A helical minibinder against a lytic transglycosylase domain protein

The starting design is a 65-residue minibinder with three helices, and it has no reliably modelled position on its target, a lytic transglycosylase domain-containing protein from Pigmentiphaga aceris. Nothing here was measured: structures and binding outcomes alike are computed.

Target sequence: MPLLLLATLCPLAAQAYCWNEAADRYRINPVVLQSIGQHESGLKATAINRNQNGSVDIGVMQINSVHFPELQSYGITPTALWEPCTNIMVGAFLLAKSIRKYGNTWEAVGAYHSRTPNLKERYALQVYRVFSRQEQRPRTISRPPANPSARSQSASNNR

Starting binder sequence: MANIEEVLEPLDEAFKLSPEEKEQIRKAYAEFVEVASGAKSSEEKREAFYKFMQAVAEILEKREK

Computed backbone of the complex, before any changes:
């Protein structure tokens, strides 16, 4: 009885999306990451899109093929991006780079999609609408952070 | 450059692929390598890559029925 209960939880959790692990690793609000994934792919691990410039977007977070040379230098092959946790971790890595550059979470979210000002702002608003719906769930969600990296760092100052 | 084991290992770890699914992915990868090595332009290489990734996505999508 006890071993069967433990076994059924462990493998399914490994195939679950690793929002909290990615958010902790990069000090990003996990609801922001989830909101990007929901907007980009509807959380579908097998999503694929081809862009007009010939690049492709892969998986839950729609990772663009422009990033593939960098990812391969870290040992991450393009096919690894079909695995949801790897895809989400890469998305969090890219968003964290954007947050360091822009210093503002919602500007960084917009820049995740496009650096063109009108498209950047529109994308950020679309993701924020998804984020706001999750704030209405009974279970949780704090207000949108101005900067998740700064807030996470402040929370870590006890160490 | 990725080899077939680098293609399969993360997918198998995550999805516990059947021998049939592994063989389908191996065939798709072999086709990609053949087309890419004969490609005359960057566009042809990108098209071959897209078709390979799409084939993998279709194999994985059937598992989620």
């Amino acid at each position: 009885m006890p071993l069967l209960l433990l076994a059924t939880l462990c493998p399914l959790a490994a195939q679950a999306y690793c929002w909290n692990e990615a958010a902790d690793r990069y000090r990003i609000n996990p609801v922001v990451l989830q909101s990007i994934g929901q907007h980009e792919s509807g959380l579908k691990a097998t999503a694929i899109n081809r862009n007009q410039n010939g690049s492709v977007d892969i998986g839950v977070m729609q990772i663009n093929s422009v990033h593939f040379p960098e990812l391969q230098s870290y040992g991450i092959t393009p096919t690894a991006l079909w695995e949801p946790c790897t895809n989400i971790m890469v998305g969090a890595f890219l968003l964290a780079k954007s947050i360091r550059k822009y210093g503002n979470t919602w500007e960084a979210v917009g820049a995740y999609h496009s650096r063109t000002p009108n498209l950047k702002e529109r994308y950020a608003l679309q993701v924020y609408r998804v984020f706001s719906r999750q704030e209405q769930r009974p279970r949780t969600i704090s207000r949108p952070p101005a900067n998740p990296s700064a807030r996470s760092q402040s929370a870590s100052n006890n160490r | 450059m990725a080899n077939i084991e680098e293609v399969l290992e993360p997918l198998d770890e995550a999805f516990k692929l059947s021998p049939e699914e592994k063989e389908q992915i191996r065939k798709a990868y072999a086709e990609f390598v053949e087309v890419a090595s004969g490609a005359k332009s960057s566009e042809e290489k990108r098209e071959a890559f897209y078709k390979f990734m799409q084939a993998v996505a279709e194999i994985l999508e059937k598992r989620e029925k």

Each trial alters the baseline, the best design so far, and is compared with it. Replacements always refer to the binder.

Trial 1 makes P10L in the first helix and E61D in the third, where neither old residue has a known partner. The variant is predicted to bind more weakly and is dropped. Its placement is also uncertain, so contacts offer no explanation.

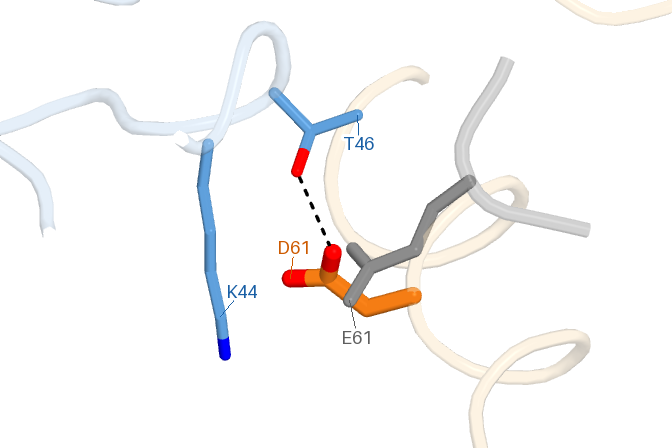
E61D with target Lys44 and Thr46; in the close-ups, old side chains are gray, new ones orange and target residues blue. Here and below, any dashes link polar atoms that lie close in one sampled model; only those that persist from model to model count as bonds in the text.

Trial 2 puts two tyrosines in the third helix, F49Y and M53Y, again at positions without assignable contacts. The pair is expected to hurt and is not kept. The added hydroxyls come with no dependable docking.

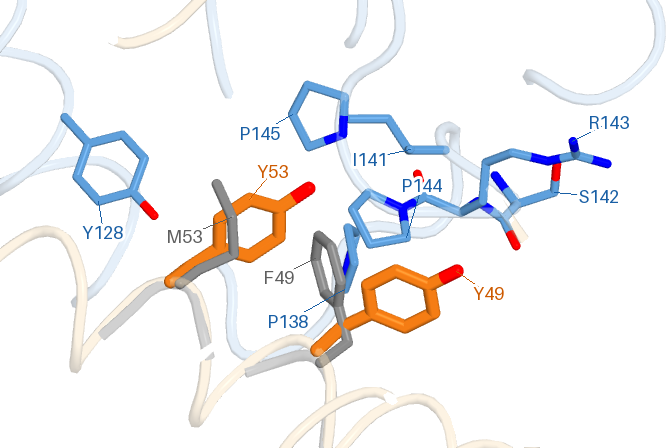
M53Y and F49Y with target Tyr128, Pro138 and Ile141 to Pro145, the old binder overlaid on the new pose.

Trial 3 introduces A57I and L60I at two more third-helix positions with unknown partners. Weaker binding is predicted, and the baseline stays. No interface can be read, though isoleucine's branching near the backbone may suit the helix less well.

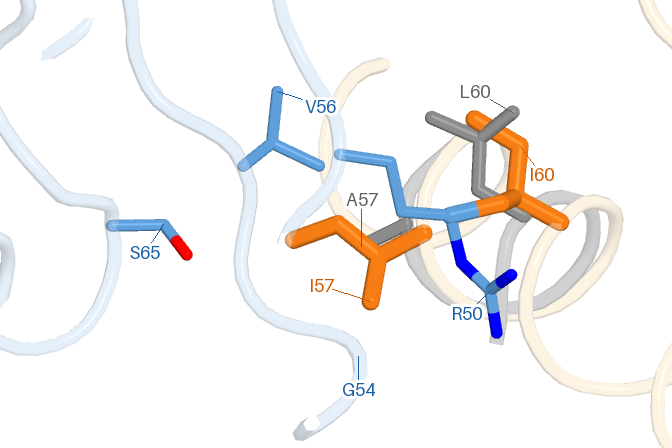
A57I and L60I with target Arg50, Gly54, Val56 and Ser65, the old binder overlaid on the new pose.

Trial 4 enlarges two neighbors of undetermined contact through V56W and A57Q. This is expected to hurt and is discarded. The extra bulk does not settle the binder on any site.

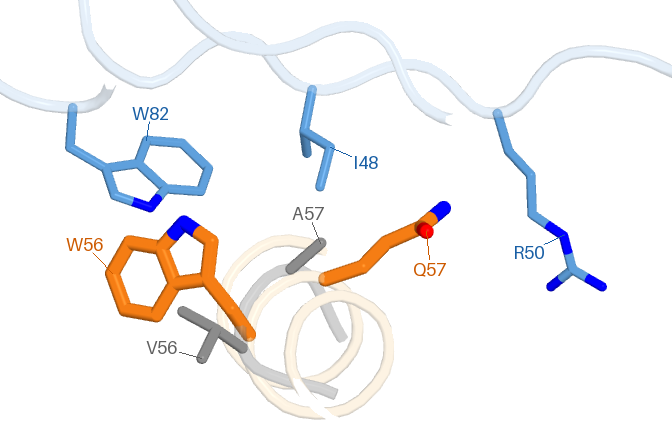
A57Q and V56W with target Ile48, Arg50 and Trp82, the old binder overlaid on the new pose.

Trial 5 combines L11H in the first helix with A57L, both without established partners. Predicted binding is about the same, so the baseline stands. The variant's position remains unresolved.

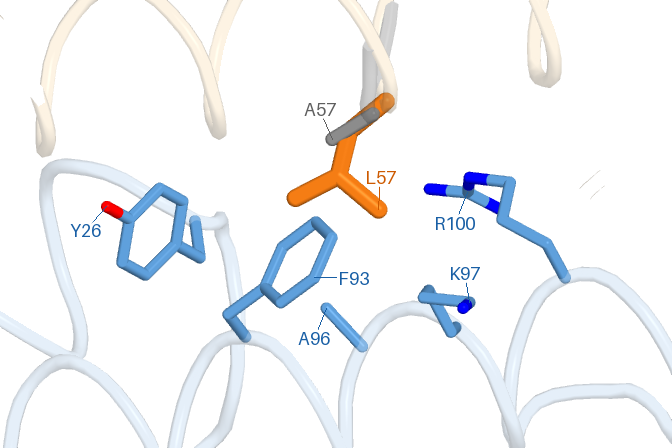
A57L with target Tyr26, Phe93, Ala96, Lys97 and Arg100, the old binder overlaid on the new pose.

Trial 6 makes P10M and Y50F, removing a proline ring and a hydroxyl whose surroundings are unknown. The design is predicted to bind more weakly and is set aside. Without a trustworthy complex, the cause stays open.

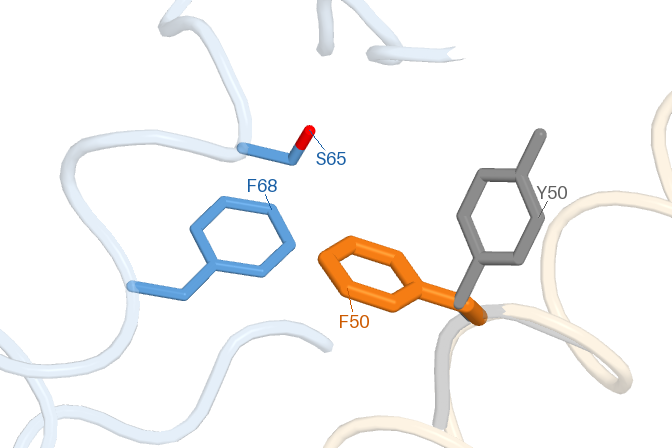
Y50F with target Ser65 and Phe68, the old binder overlaid on the new pose.

Trial 7 exchanges two phenylalanines, neither with defined contacts, for smaller side chains through F15V and F52L. The exchange is expected to hurt and is dropped. Docking is still too uncertain to suggest why.

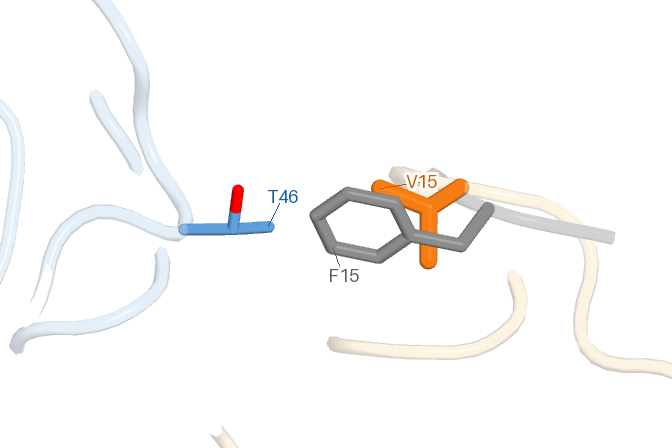
F15V with target Thr46, the old binder overlaid on the new pose.

Trial 8 makes E6Q and L11M in the first helix, where no contacts are yet established. Predicted binding is essentially unchanged, and neither is kept. The binder still lacks a definite site.

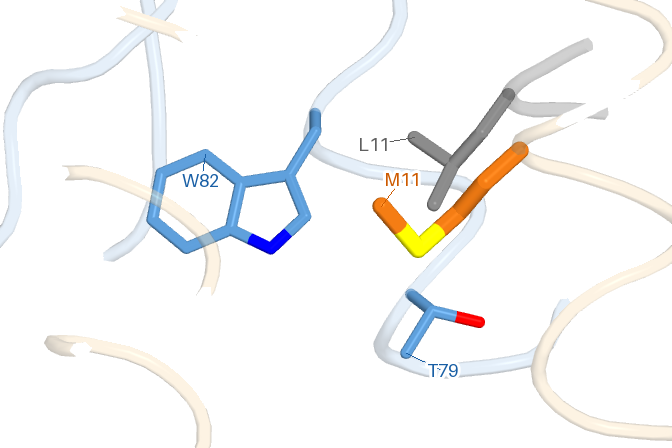
L11M with target Thr79 and Trp82.

Trial 9 pairs A2L, in the N-terminal loop, with E47D in the third helix; neither old residue has an identifiable partner. The variant is predicted to bind far more tightly and becomes the baseline. A credible complex appears, in which Asp47 lies against target Arg50 and forms a salt bridge, while Leu2 makes no consistent contact. The shorter acid may help orient the helix, but the two effects cannot be separated.

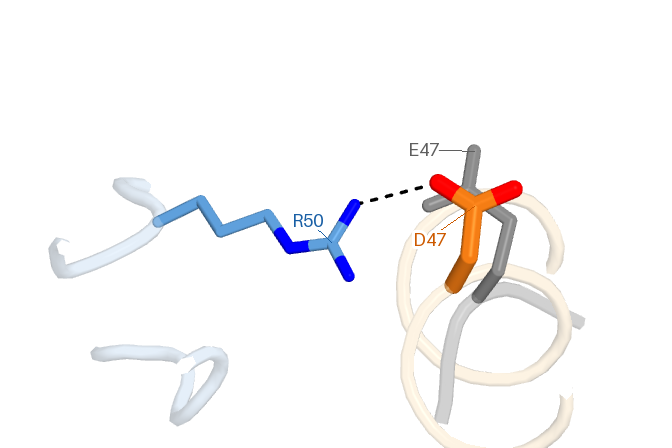
E47D with target Arg50.

Trial 10 makes M53L and Q54F in the third helix. Met53 rests on target Ile58, Pro78, Thr79 and Trp82, while Gln54 only grazes Ile48. Tighter binding is predicted, and both replacements are carried forward. Leu53 meets target Phe68 and Trp82, and Phe54 spreads over Ile48, Asn49, Arg50 and Val56, a strand surface with nonpolar area that a ring can plausibly cover better than an amide.

The neighboring residues adjust too. Binder Phe15 reaches target Thr46, binder Tyr50 leaves Ile48 and hydrogen-bonds to Ser65, and binder Phe49 loses target Val56. The Asp47 salt bridge disappears, so the improved model does not depend on it.

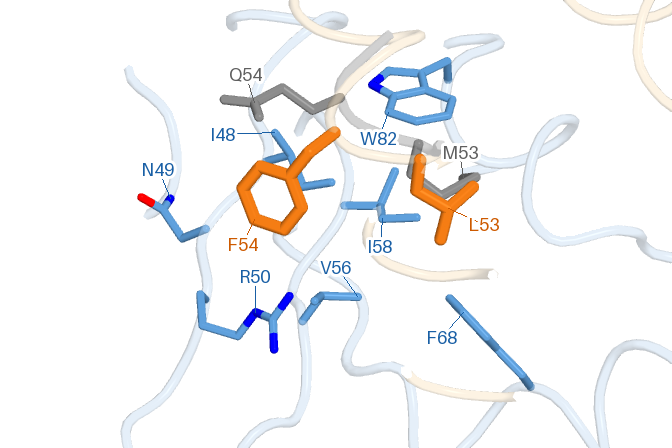
M53L and Q54F with target Ile48, Asn49, Arg50, Val56, Ile58, Phe68 and Trp82.

Trial 11 makes F15I and F54Y. Phe15 touches target Thr46 and Trp82, and Phe54 covers Ile48 to Arg50 and Val56. The pair is expected to hurt greatly and is rejected. The complex loses its defined arrangement. Isoleucine may be a poor substitute for a flat ring beside Trp82, or the new hydroxyl may fit badly on the strands.

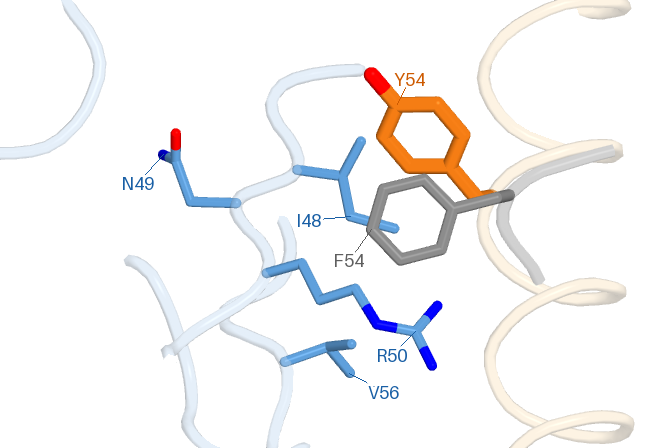
F54Y with target Ile48, Asn49, Arg50 and Val56.

Trial 12 combines E6H with L53V. Glu6 brushes target Thr77 and Thr79, while Leu53 sits against Phe68 and Trp82. Much weaker binding is predicted, and the baseline stays. Docking again becomes unreliable. Valine may be too short to reach both target rings, although the histidine could also contribute.

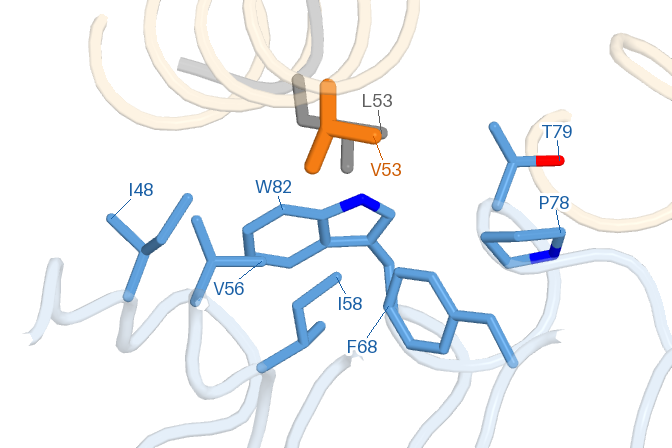
L53V with target Phe68, Trp82 and neighboring residues.

Trial 13 makes F15Y and F52L. Phe15 lies against target Thr46 and Trp82, and Phe52 has only a glancing contact with Thr79. This design is predicted to bind more tightly and becomes the baseline. Tyr15 keeps both partners, adds target Gln15 and hydrogen-bonds to the backbone of Trp82, while Leu52 has no lasting contact. Keeping the ring while adding a satisfied hydroxyl is the likely benefit, though it is not isolated. F52L also appeared in trial 7, with valine at position 15 and the opposite outcome.

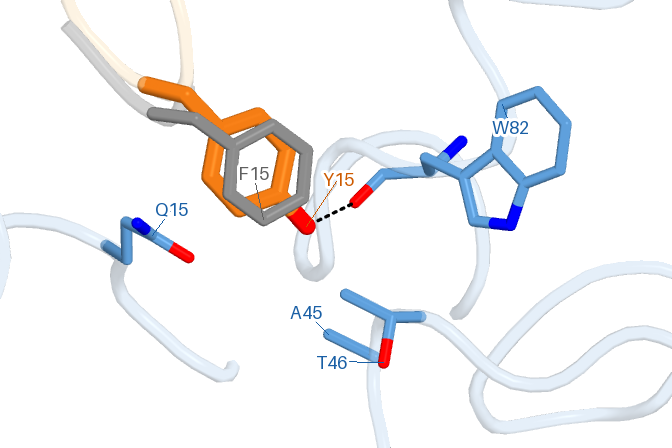
F15Y with target Gln15, Ala45, Thr46 and Trp82.

Trial 14 pairs K16R with F49L. Lys16, in a loop, has no regular partner, whereas Phe49 touches target Phe68 and Pro78. The variant is predicted to bind far more weakly and is dropped. Arg16 stays free and Leu49 keeps both partners, but the first helix seems to shift: binder Val7 loses its backbone hydrogen bond to target Thr79, Pro10 leaves Ala80, and Leu11 trades Thr79 for Glu83. Binder Leu52 and Leu53 gain Thr79 and Pro78, respectively. The ring at position 49 may help seat the whole bundle.

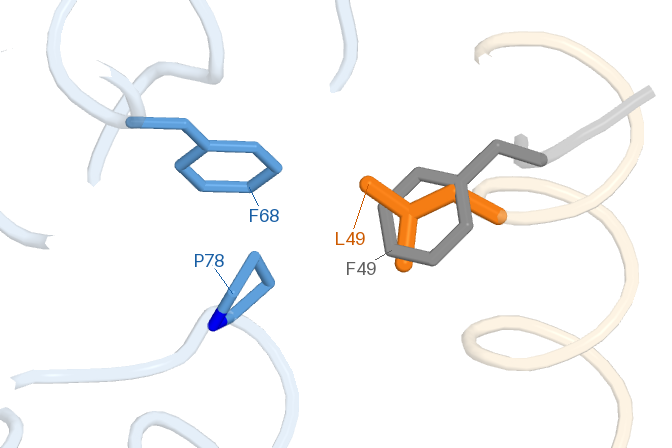
F49L with target Phe68 and Pro78.

Trial 15 makes E6Q and V56I. The backbone of Glu6 hydrogen-bonds to target Thr79, and binder Val56 touches Trp82. The pair is expected to help, and both are retained. Gln6 merely skims Thr77 and Thr79, Ile56 stays on Trp82, and Tyr15 loses target Gln15. These contacts do not explain the gain, though isoleucine's extra carbon may fit the indole more snugly.

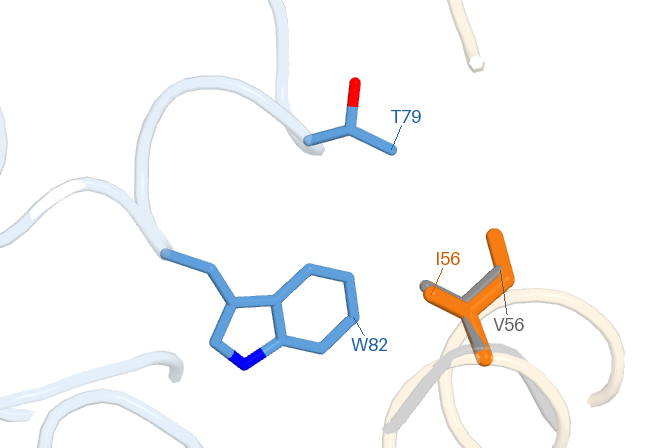
V56I with target Thr79 and Trp82.

Trial 16 combines L53F and E61Q. Leu53 contacts target Phe68 and Trp82, and Glu61 forms a salt bridge with Lys44. Binding is predicted to weaken, so the baseline holds. Phe53 additionally reaches target Ile58, Pro78 and Thr79, Gln61 hydrogen-bonds to the Thr46 backbone, and binder Gln6 gains a backbone hydrogen bond to Thr79. The lost charge pair or crowding by the ring may outweigh these additions.

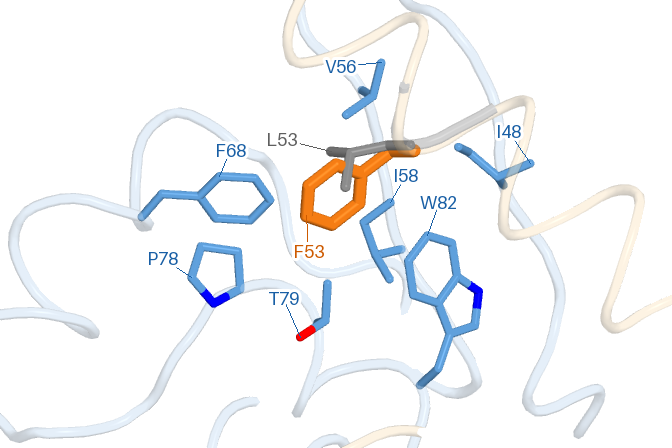
L53F with target Ile58, Phe68, Pro78, Thr79, Trp82 and neighboring residues.

Trial 17 makes L2V and L11R. Leu2 by now rests on target Thr77 and Pro78, and Leu11 on Thr79 and Trp82. These replacements are expected to hurt severely and are discarded. The binder no longer has a dependable position. A charge forced against Trp82 is a plausible cause, as is the shorter reach of Val2.

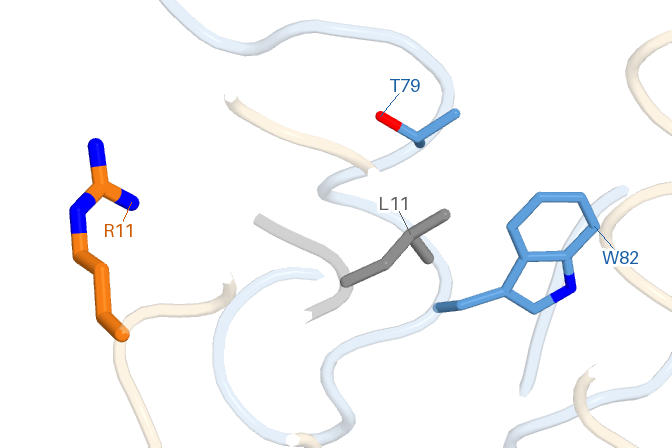
L11R with target Thr79 and Trp82, the variant overlaid on the earlier design's pose.

The best design overall comes from trial 15 and carries A2L, E6Q, F15Y, E47D, F52L, M53L, Q54F and V56I. It has a confidently modelled interface and is predicted to bind far more tightly than the starting design.

Final binder sequence: MLNIEQVLEPLDEAYKLSPEEKEQIRKAYAEFVEVASGAKSSEEKRDAFYKLLFAIAEILEKREK

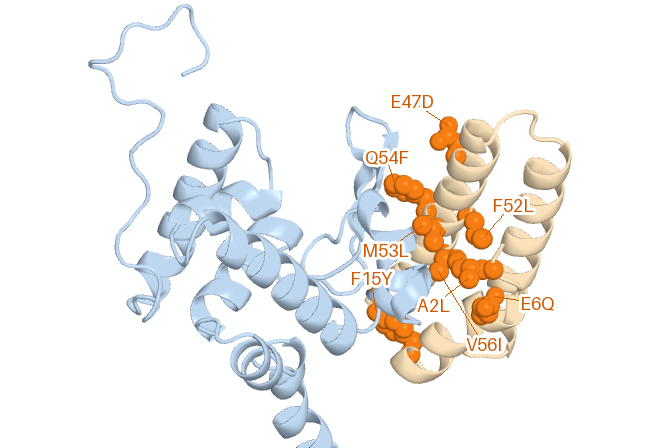
The whole final complex, with the target pale blue, the binder pale orange and side chains that differ from the start as orange spheres.

The predictions favor a largely nonpolar face around target Trp82, supplied by binder Leu11, Tyr15, Leu53, Ile56, Ala57 and Leu60, with Tyr15 also hydrogen-bonding to its backbone. Aromatic rings extend this face: Phe54 on the target's strands, Phe49 on Pro78, and Tyr50 with its hydroxyl on Ser65. At the margins, the models favor leucine at binder position 2 against target Thr77 and Pro78, a backbone hydrogen bond from Val7 to Thr79, and glutamate at position 61 opposite Lys44.

The predictions argue against removing the rings at binder positions 15 and 49, adding a hydroxyl at 54, using valine or an aromatic ring at 53, placing arginine at 11, or neutralizing 61. Each of these was tried alongside another replacement, so they are cautions rather than isolated effects.